A binder for this site on a bacterial protein-tyrosine-phosphatase has to meet mixed chemistry. Helices present charged and polar side chains among aromatic ones, beside a loop where an aspartate adjoins proline and isoleucine. Covering the nonpolar parts risks taking water away from the polar ones.

Target sequence: MNNGHNVIQNVLFVCLGNICRSPMAEGILKNKIDNLGLNDRYVVDSAGIGNWHSGEQPDPRMRATALEKGIELNSLARQVTSKDFKKFDLLIAMDRSNYSELLIMANDEEERSRVTLMRKFDPIASDDLNVPDPYFGGDEGFEDVYFMLERSCKNLLEYLQNVENT

Starting nanobody: EVQLVESGGGLVQPGGSLRLSCAASGYTSSILWMGWYRQAPGKGREFVAAITGSGTTYYADSVKGRFTISRDNSKNTVYLQMNSLRAEDTAVYYCAAAIGQFTPPDYWGQGTQVTVSS

Computed backbone of the complex, before any changes:
């Protein structure tokens, strides 16, 4: 029987609105997977706790930040649902509020065990594991978010590959 | 299990240098990164530096430009070169390693004291 912690292929990033943080994380990880030729091994998606941006492209400021880094964000916003807990092996919350909401949605301990925080993959994070929401802030917040997510996704991918090899 | 053994701590004057070493043994092939944390009296444990399996390095802002993390060819021993030491660098330095999520680390060493004093 497969141990869920030893085979992780389907990864979902979750933030509040699915227009800033989680689309950027999705884009970064997909780009890294593409560059390594690993597209057939992993499914990467993103979703939001709320639904008020459903169907929208990512925030233009986040798309601009991504493009400066060579990443095109092609996702459309959607709300996370209970079906995501069946499809995805790992659900990664951008902040503790997103994390708490996902734990409320989980039906049992197996589903709860799939939920984690983005910055648990960030070696330089300390007490604050939140990726701040840049939506209401100035432009510098978007680049700060990019670097937190770049660092976290790089190490997340190393983790995914290590689990597969063990 | 992974075991981490630090060495190289000691007493040093401000502006001086020390080199810490941490040797990992056991099931080391699964280690995703190794690094250093420190804990000063009355403070929480704080990140100092890390090096990943791919060789990427990370540093806390307070030590950038002064500290350098590196590893030997086996990737089982990491070093922390600490230059231009200041009184605020006084702390117990802990080697750390992770095989799962990076924060918090999965394994800790026993710690080695670094004291920067005239």
């Amino acid at each position: 029987m497969n141990n869920g912690h030893n085979v992780i292929q389907n990864v979902l990033f979750v933030c509040l609105g699915n227009i800033c943080r989680s689309p950027m994380a999705e884009g970064i990880l997909k780009n890294k997977i593409d560059n390594l030729g690993l597209n057939d091994r992993y499914v990467v998606d993103s979703a939001g706790i709320g639904n008020w941006h459903s169907g929208e492209q990512p925030d233009p400021r986040m798309r601009a930040t991504a493009l400066e880094k060579g990443i095109e964000l092609n996702s459309l916003a959607r709300q996370v649902t209970s079906k995501d807990f069946k499809k995805f092996d790992l659900l990664i919350a951008m902040d503790r509020s997103n994390y708490s909401e996902l734990l409320i949605m989980a039906n049992d301990e197996e589903e709860r065990s799939r939920v984690t925080l983005m910055r648990k993959f960030d070696p330089i994070a300390s007490d604050d594991l939140n990726v701040p929401d840049p939506y209401f802030g100035g432009d510098e917040g978007f680049e700060d978010v990019y670097f937190m997510l770049e660092r976290s996704c790089k190490n997340l991918l190393e983790y995914l590959q290590n689990v597969e090899n063990t | 299990e992974v075991q981490l053994v630090e060495s190289g701590g000691g007493l040093v004057q401000p502006g001086g240098s020390l080199r810490l070493s941490c040797a990992a043994s056991g099931y080391t092939s699964s280690i995703l990164w190794m690094g250093w944390y420190r804990q000063a009296p009355g403070k929480g444990r704080e990140f100092v530096a890390a090096i990943t399996g791919s060789g990427t390095t990370y540093y806390a802002d307070s030590v950038k430009g002064r500290f350098t993390i590196s590893r030997d060819n086996s990737k089982n021993t990491v070093y922390l070169q600490m230059n231009s030491l200041r009184a605020e660098d006084t702390a117990v330095y802990y080697c750390a390693a992770a095989i799962g999520q990076f924060t918090p680390p999965d394994y800790w060493g026993q710690g080695t004291q670094v004291t920067v004093s005239s």

All structures and binding outcomes here come from prediction, with nothing measured. Numbering runs sequentially along each chain, without an antibody scheme. Mutations are always in the binder, and each variant is compared with the template, the best design so far.

At the start, the binder's CDR3 pairs its backbone with target Lys120. Binder Phe47 and Tyr58 cover target Pro123 and Ile124, while binder Leu32, Ser54 and Thr56 line the target helix running through Lys154, Glu158 and Asn162.

## Variant 1

With tyrosine in place of Trp33 (CDR1) and valine in place of Thr52 (CDR2), the design ranks better and becomes the template. Tyr33 rests against target Pro123, where tryptophan had no steady contact, and Val52 grazes the same proline. Improved nonpolar cover may outweigh losing binder Ser30's backbone hydrogen bond to target Asn162, though neither mutation is isolated.

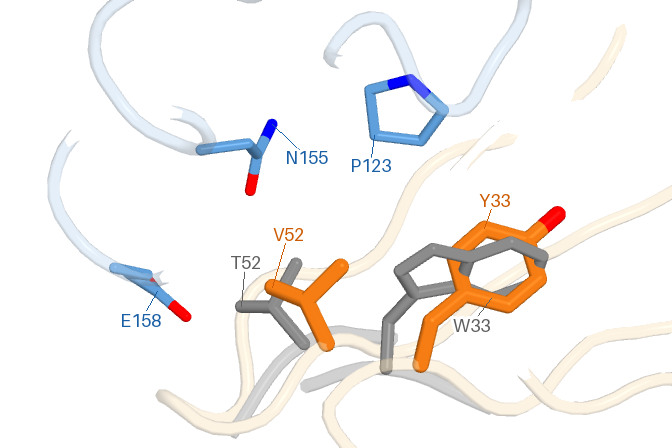
Tyrosine at 33 and valine at 52 near target Pro123, Asn155 and Glu158, with old side chains gray, new ones orange and target residues blue. These views use one predicted model apiece and draw its polar contacts as dashes; a bond that most other predictions lack is treated as absent in the text.

## Variant 2

Asparagine in place of Ser54 (CDR2), with serine in place of Phe102 (CDR3), is predicted to bind far more weakly. No reliable pose emerges. In the template, Ser54 hydrogen-bonds to target Glu158 and Phe102 lies against target Pro123 and Asn155, a surface that serine is probably too small to cover.

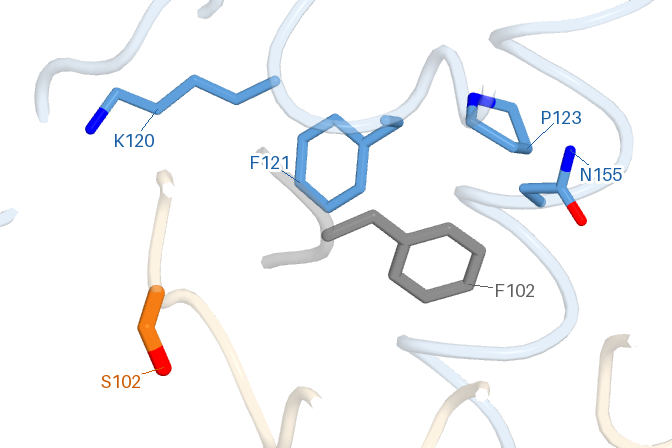
Serine at 102, overlaid on the template pose, near target Lys120, Phe121, Pro123 and Asn155.

## Variant 3

Isoleucine in place of Leu32 (CDR1) and serine in place of Gln101 (CDR3) rank far worse. Leucine contacted target Tyr159 and Asn162, but isoleucine only brushes the latter. Serine keeps target Lys120 while losing Phe121 and the hydrogen bond to Thr116, apparently lacking glutamine's reach.

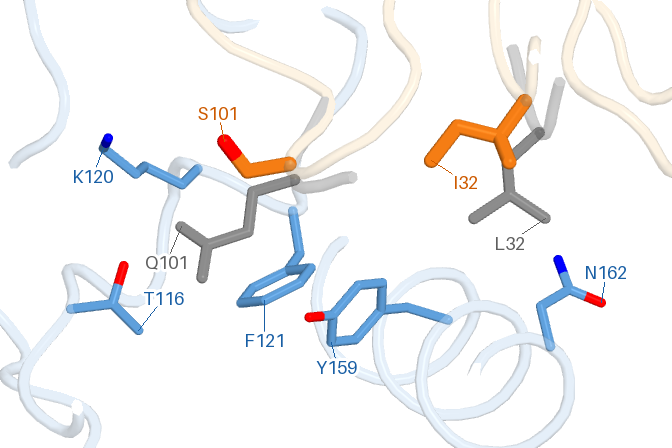
Isoleucine at 32 and serine at 101 with target Thr116, Lys120, Phe121, Tyr159 and Asn162.

## Variant 4

A design with glycine in place of Gln101 and serine in place of Phe102 is expected to be a far weaker binder. Its placement is uncertain. Shrinking both CDR3 side chains presumably leaves little to cover target Thr116, Phe121 and Pro123, and glycine may also loosen the loop.

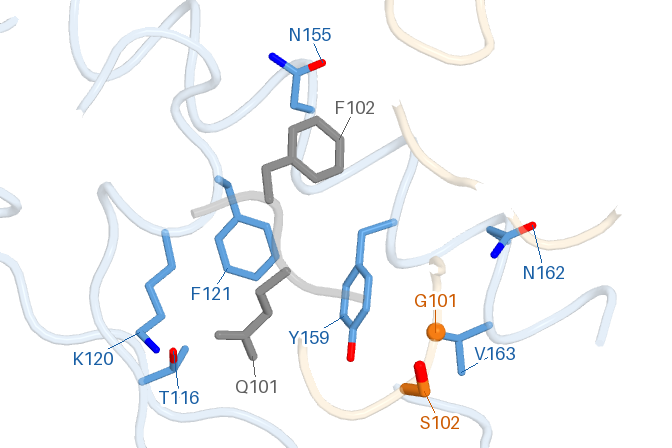
Glycine at 101 and serine at 102, overlaid on the template pose, near target Thr116, Lys120, Phe121 and Asn155.

## Variant 5

Methionine in place of Ile99 (CDR3) and asparagine in place of Phe102 are predicted to destabilize the complex greatly. No dependable arrangement is found. Ile99 only skimmed target Asn162, so suspicion falls on exchanging the phenyl ring for a polar amide beside target Pro123.

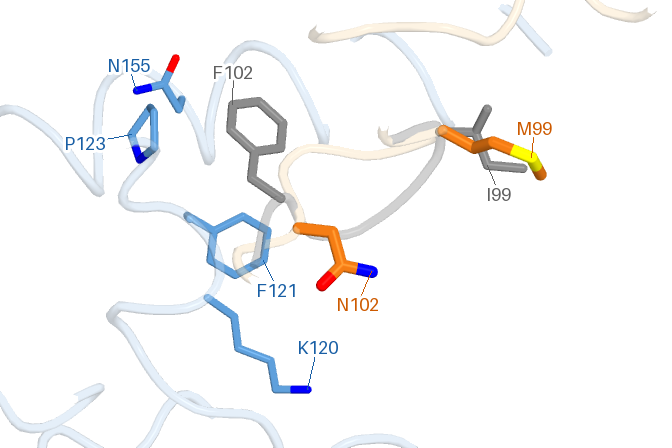
Methionine at 99 and asparagine at 102, overlaid on the template pose, with target Lys120, Phe121, Pro123 and Asn155.

## Variant 6

With aspartate in place of Ser54 and arginine in place of Thr103 (CDR3), the design underperforms in silico. Asp54 gains a salt bridge to target Lys154, but serine's hydrogen bonds to Glu158 give way to a close, probably repulsive pair of negative charges. Arg103 keeps threonine's packing while shifting a hydrogen bond from the backbone of target Asp122 to that of Ala125.

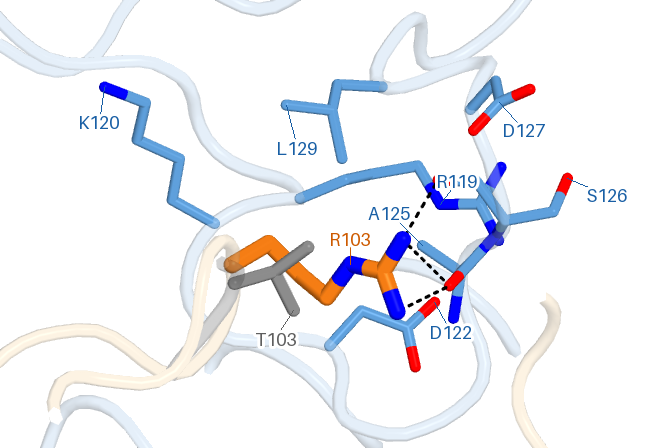
Arginine at 103 among target Arg119, Lys120, Asp122, Ala125 and Leu129.

## Variant 7

Asparagine in place of Ser54, phenylalanine in place of Gly100 (CDR3) and glutamate in place of Thr103 rank far worse. The pose is unresolved. Gly100 sat near target Tyr159, where a ring may not fit, and Thr103 touched target Ala125 and Leu129, poor partners for a carboxylate. Ser54's bonds to target Glu158 are also at risk.

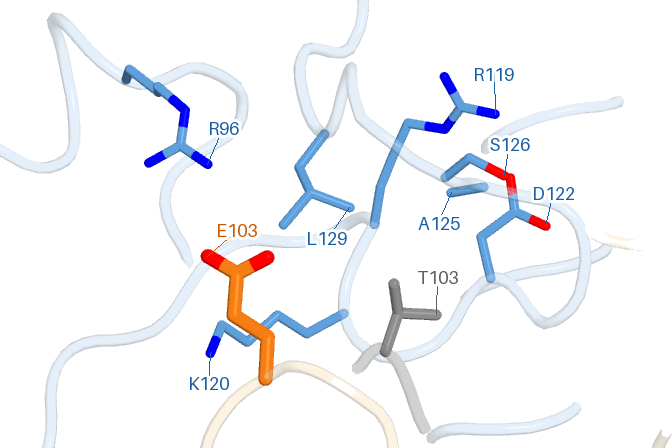
Glutamate at 103, overlaid on the template pose, near target Lys120, Asp122, Ala125 and Leu129.

## Variant 8

Aspartate in place of each of Thr56 (CDR2), Gly100 and Thr103 is predicted to make binding far weaker. The model cannot settle on a pose. Thr56 hydrogen-bonded to target Lys154, a plausible partner for an acid, but the CDR3 carboxylates may be costly to dehydrate beside target Tyr159 and Leu129.

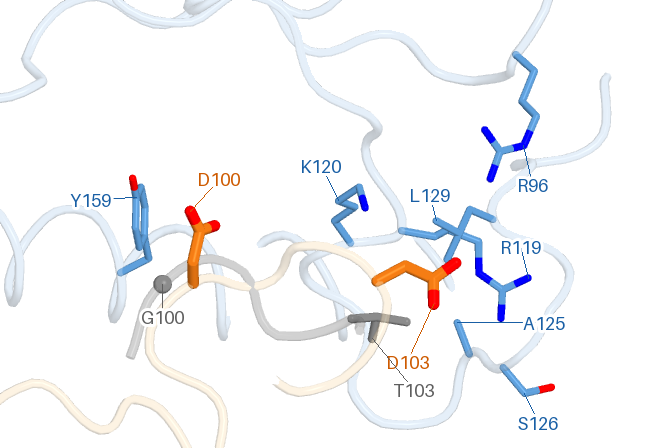
Aspartates at 100 and 103 with target Arg119, Lys120, Leu129 and Tyr159.

## Variant 9

Asparagine in place of Tyr33, glutamine in place of Gly53 (CDR2) and serine in place of Phe102 underperform heavily in silico. No trustworthy pose results. Gly53 hardly met target Glu158, whereas both replaced rings lay against target Pro123, so uncovering that proline is a likely cost.

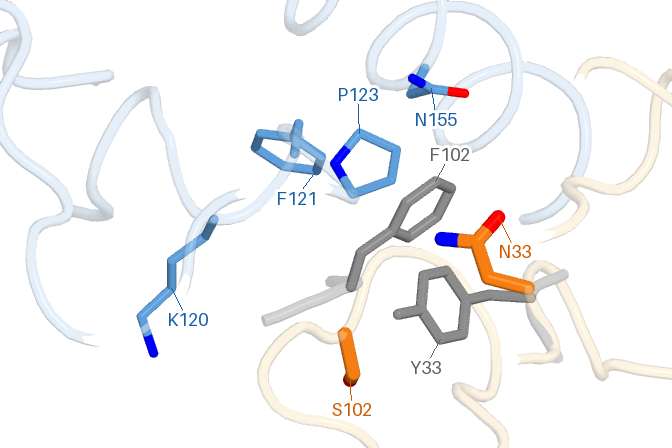
Asparagine at 33 and serine at 102, overlaid on the template pose, near target Phe121, Pro123 and Asn155.

## Variant 10

Alanine in place of Gly53, together with leucine in place of Ile99, ranks worse. Alanine grazes target Glu158 as glycine did, and leucine loses a marginal touch with target Asn162. These small differences do not explain the result.

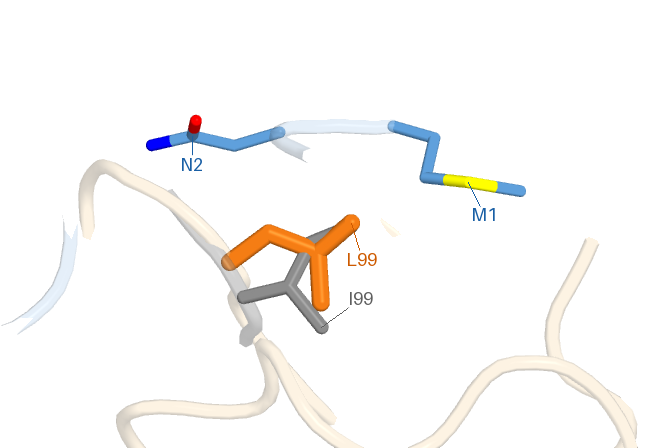
Leucine at 99, shown with target Met1 and Asn2.

## Variant 11

Tyrosine in place of Ser30 (CDR1), phenylalanine in place of Tyr33 and leucine in place of Phe102 give what is expected to be a weaker binder. The contacts offer no clear cause. Tyr30 leans on target Thr166, which serine only brushed, and Phe33 keeps target Pro123. Leu102 retains its predecessor's partners and adds target Phe121. Unlike the serine and asparagine variants, this one holds a pose, suggesting that nonpolar bulk matters at 102.

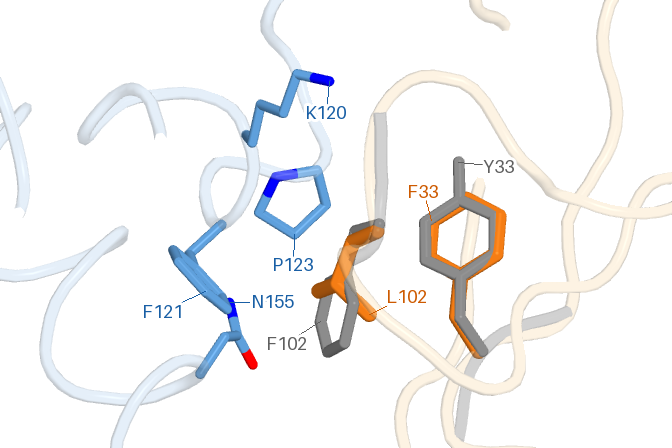
Phenylalanine at 33 and leucine at 102 with target Lys120, Phe121, Pro123 and Asn155.

## Variant 12

Phenylalanine in place of Leu32 and asparagine in place of Phe102 rank far worse. The binder has no credible placement. A ring might crowd target Tyr159 and Asn162, where leucine fitted, but the polar residue at 102 is the feature shared with variants 2, 4, 5 and 9.

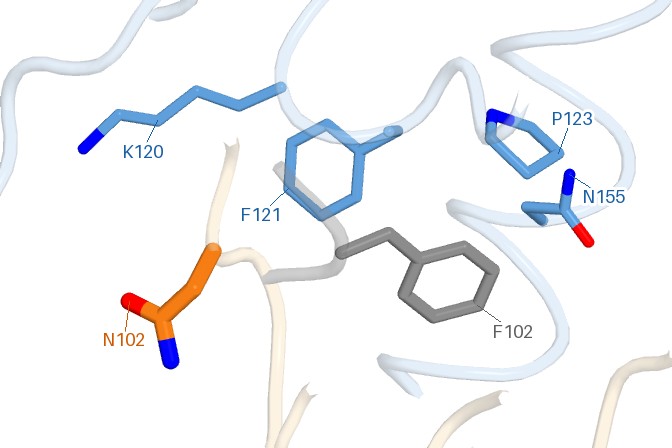
Asparagine at 102 beside target Lys120, Phe121, Pro123 and Asn155.

## Variant 13

With tyrosine in place of Gly53, leucine in place of Gln101 and alanine in place of Thr103, the design is predicted to bind more weakly. Tyr53 reaches target Asn162 and Leu101 reaches target Tyr159, but glutamine's hydrogen bond to Thr116 goes. Ala103 loses its hydrogen bonds and target Ala125 and Leu129. Binder Phe47 and Phe102 also leave target Pro123, suggesting a wider shift.

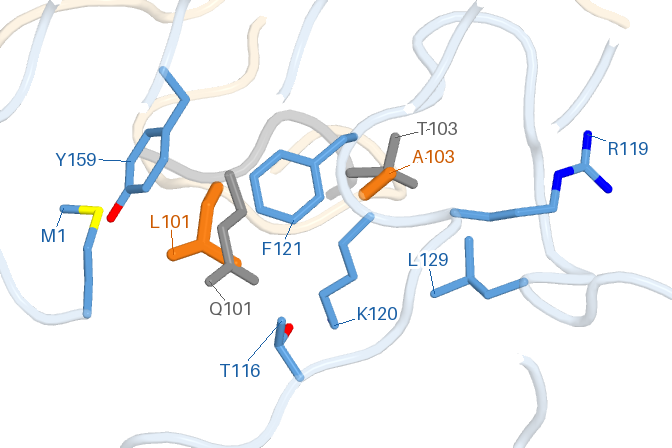
Leucine at 101 and alanine at 103 with target Thr116, Lys120, Phe121, Leu129 and Tyr159.

## Variant 14

Isoleucine in place of Leu32 and aspartate in place of Thr56 underperform in silico. Ile32 keeps target Asn162 but loses Tyr159. Asp56 turns threonine's hydrogen bond with target Lys154 into a salt bridge, which may gain little on a water-exposed surface. New contacts elsewhere, including binder Phe102 with target Phe121, evidently do not compensate.

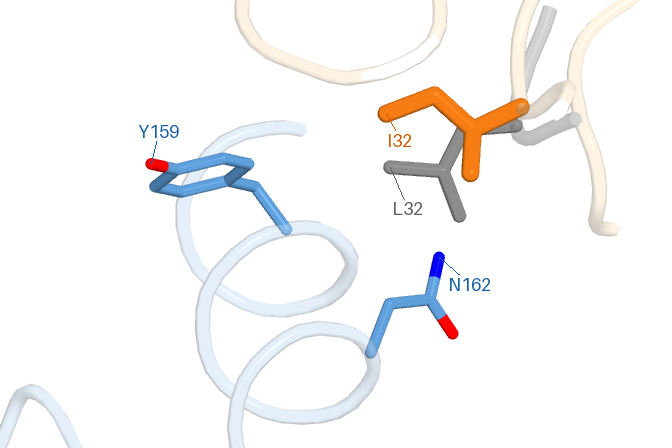
Isoleucine at 32 beside target Tyr159 and Asn162.

## Variant 15

Isoleucine in place of Leu32 and valine in place of Thr103 rank about level with the template, which stays. Ile32 again loses target Tyr159. Valine cannot make threonine's hydrogen bond to the backbone of target Asp122, yet keeps the Lys120 backbone pairing and contact with Ala125 and Leu129. The hydroxyl thus looks dispensable, and valine may be offsetting a cost at 32.

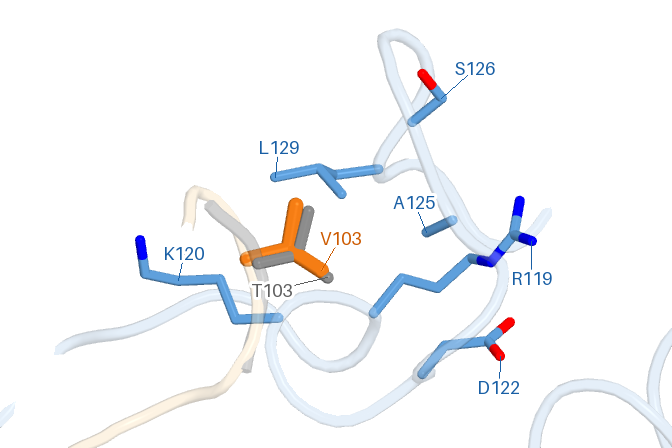
Valine at 103 among target Lys120, Asp122, Ala125 and Leu129.

## Variant 16

Isoleucine in place of Tyr33, asparagine in place of Gly53 and isoleucine in place of Thr103 are predicted to bind more tightly, and all three enter the template. Ile33 keeps target Pro123, while Asn53 has no steady partner. Ile103 gives up target Asp122 and Ala125 but retains the Lys120 backbone pairing and lies against Lys120 and Leu129. A larger nonpolar group may suit leucine and the lysine's hydrocarbon stem, though the credit cannot be divided.

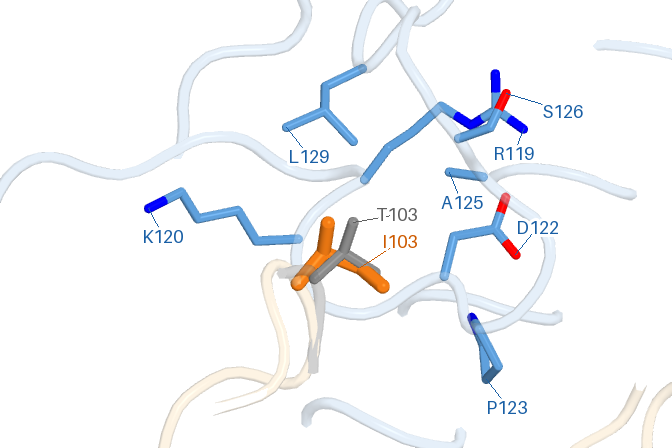
Isoleucine at 103 among target Lys120, Asp122, Ala125 and Leu129.

## Variant 17

Tyrosine in place of Ile33, with glutamine in place of Asp106 (CDR3), ranks far worse. Tyr33 misses target Pro123, which it reached in the previous template, and binder Gln101 loses target Tyr159. Neither residue at 106 has a steady target contact, so any effect there is probably indirect, perhaps through loop shape. The contacts hardly account for so large a drop.

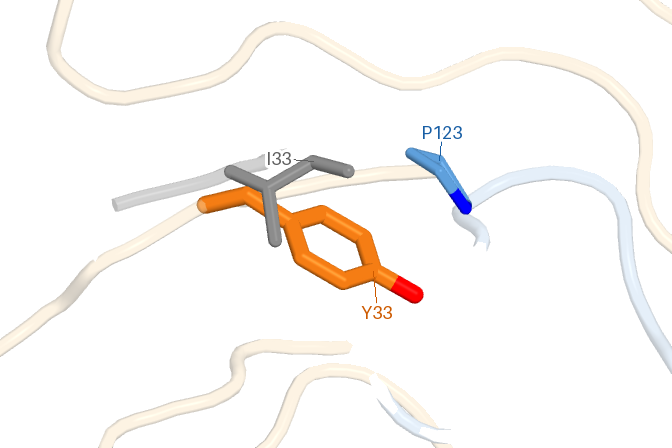
Tyrosine at 33 with target Pro123.

## Variant 18

Isoleucine in place of Leu32, tyrosine in place of Asn53 and serine in place of Phe102 are predicted to destabilize the complex severely. The pose becomes indeterminate. Earlier variants with Ile32 or Tyr53 kept a pose, which points toward losing the phenyl ring against target Phe121, Pro123 and Asn155.

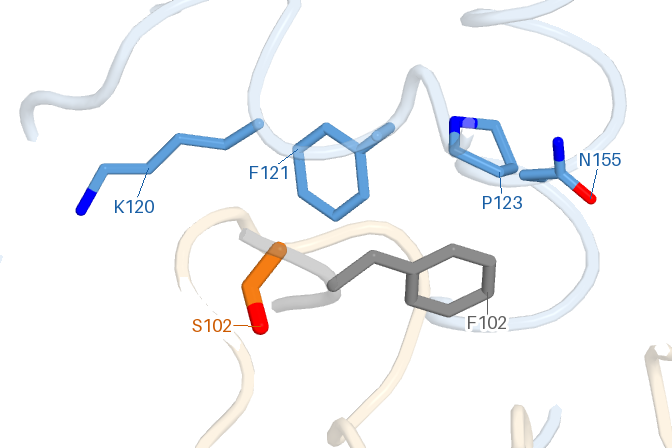
Serine at 102, overlaid on the template pose, near target Lys120, Phe121, Pro123 and Asn155.

## The resulting design

Variant 16 is the best overall, carrying Ile33, Val52, Asn53 and Ile103. It ranks far better than the start, with moderate confidence in its predicted interface.

Final nanobody: EVQLVESGGGLVQPGGSLRLSCAASGYTSSILIMGWYRQAPGKGREFVAAIVNSGTTYYADSVKGRFTISRDNSKNTVYLQMNSLRAEDTAVYYCAAAIGQFIPPDYWGQGTQVTVSS

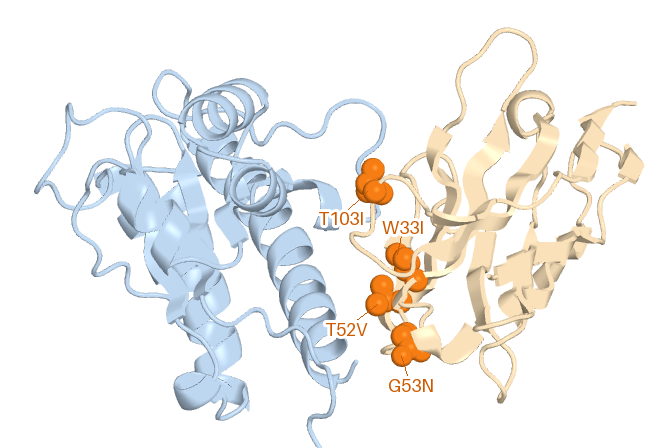
The final complex, with the target pale blue, the binder pale orange and side chains that differ from the start as orange spheres.

## What the target favors

The predictions favor a CDR3 that pairs its backbone with target Lys120 through binder positions 102 and 103. Phenylalanine suits 102, a branched nonpolar residue suits 103 beside target Leu129, and glutamine at 101 supplies both reach and a hydrogen bond to target Thr116.

Around these, they favor nonpolar cover of target Pro123 from binder Ile33, Phe47 and Tyr58, with the last two also covering Ile124. Along the helix, the preferred design keeps binder Leu32 against target Tyr159 and small, neutral hydroxyls at 54 and 56 for target Glu158 and Lys154.

The clearest thing to avoid is serine or asparagine at 102. Shortening 101, adding charge at 103 and placing acids at 54 or 56 also accompany weaker predicted binding, even when a salt bridge forms. Because every variant combines mutations, these preferences remain inferences.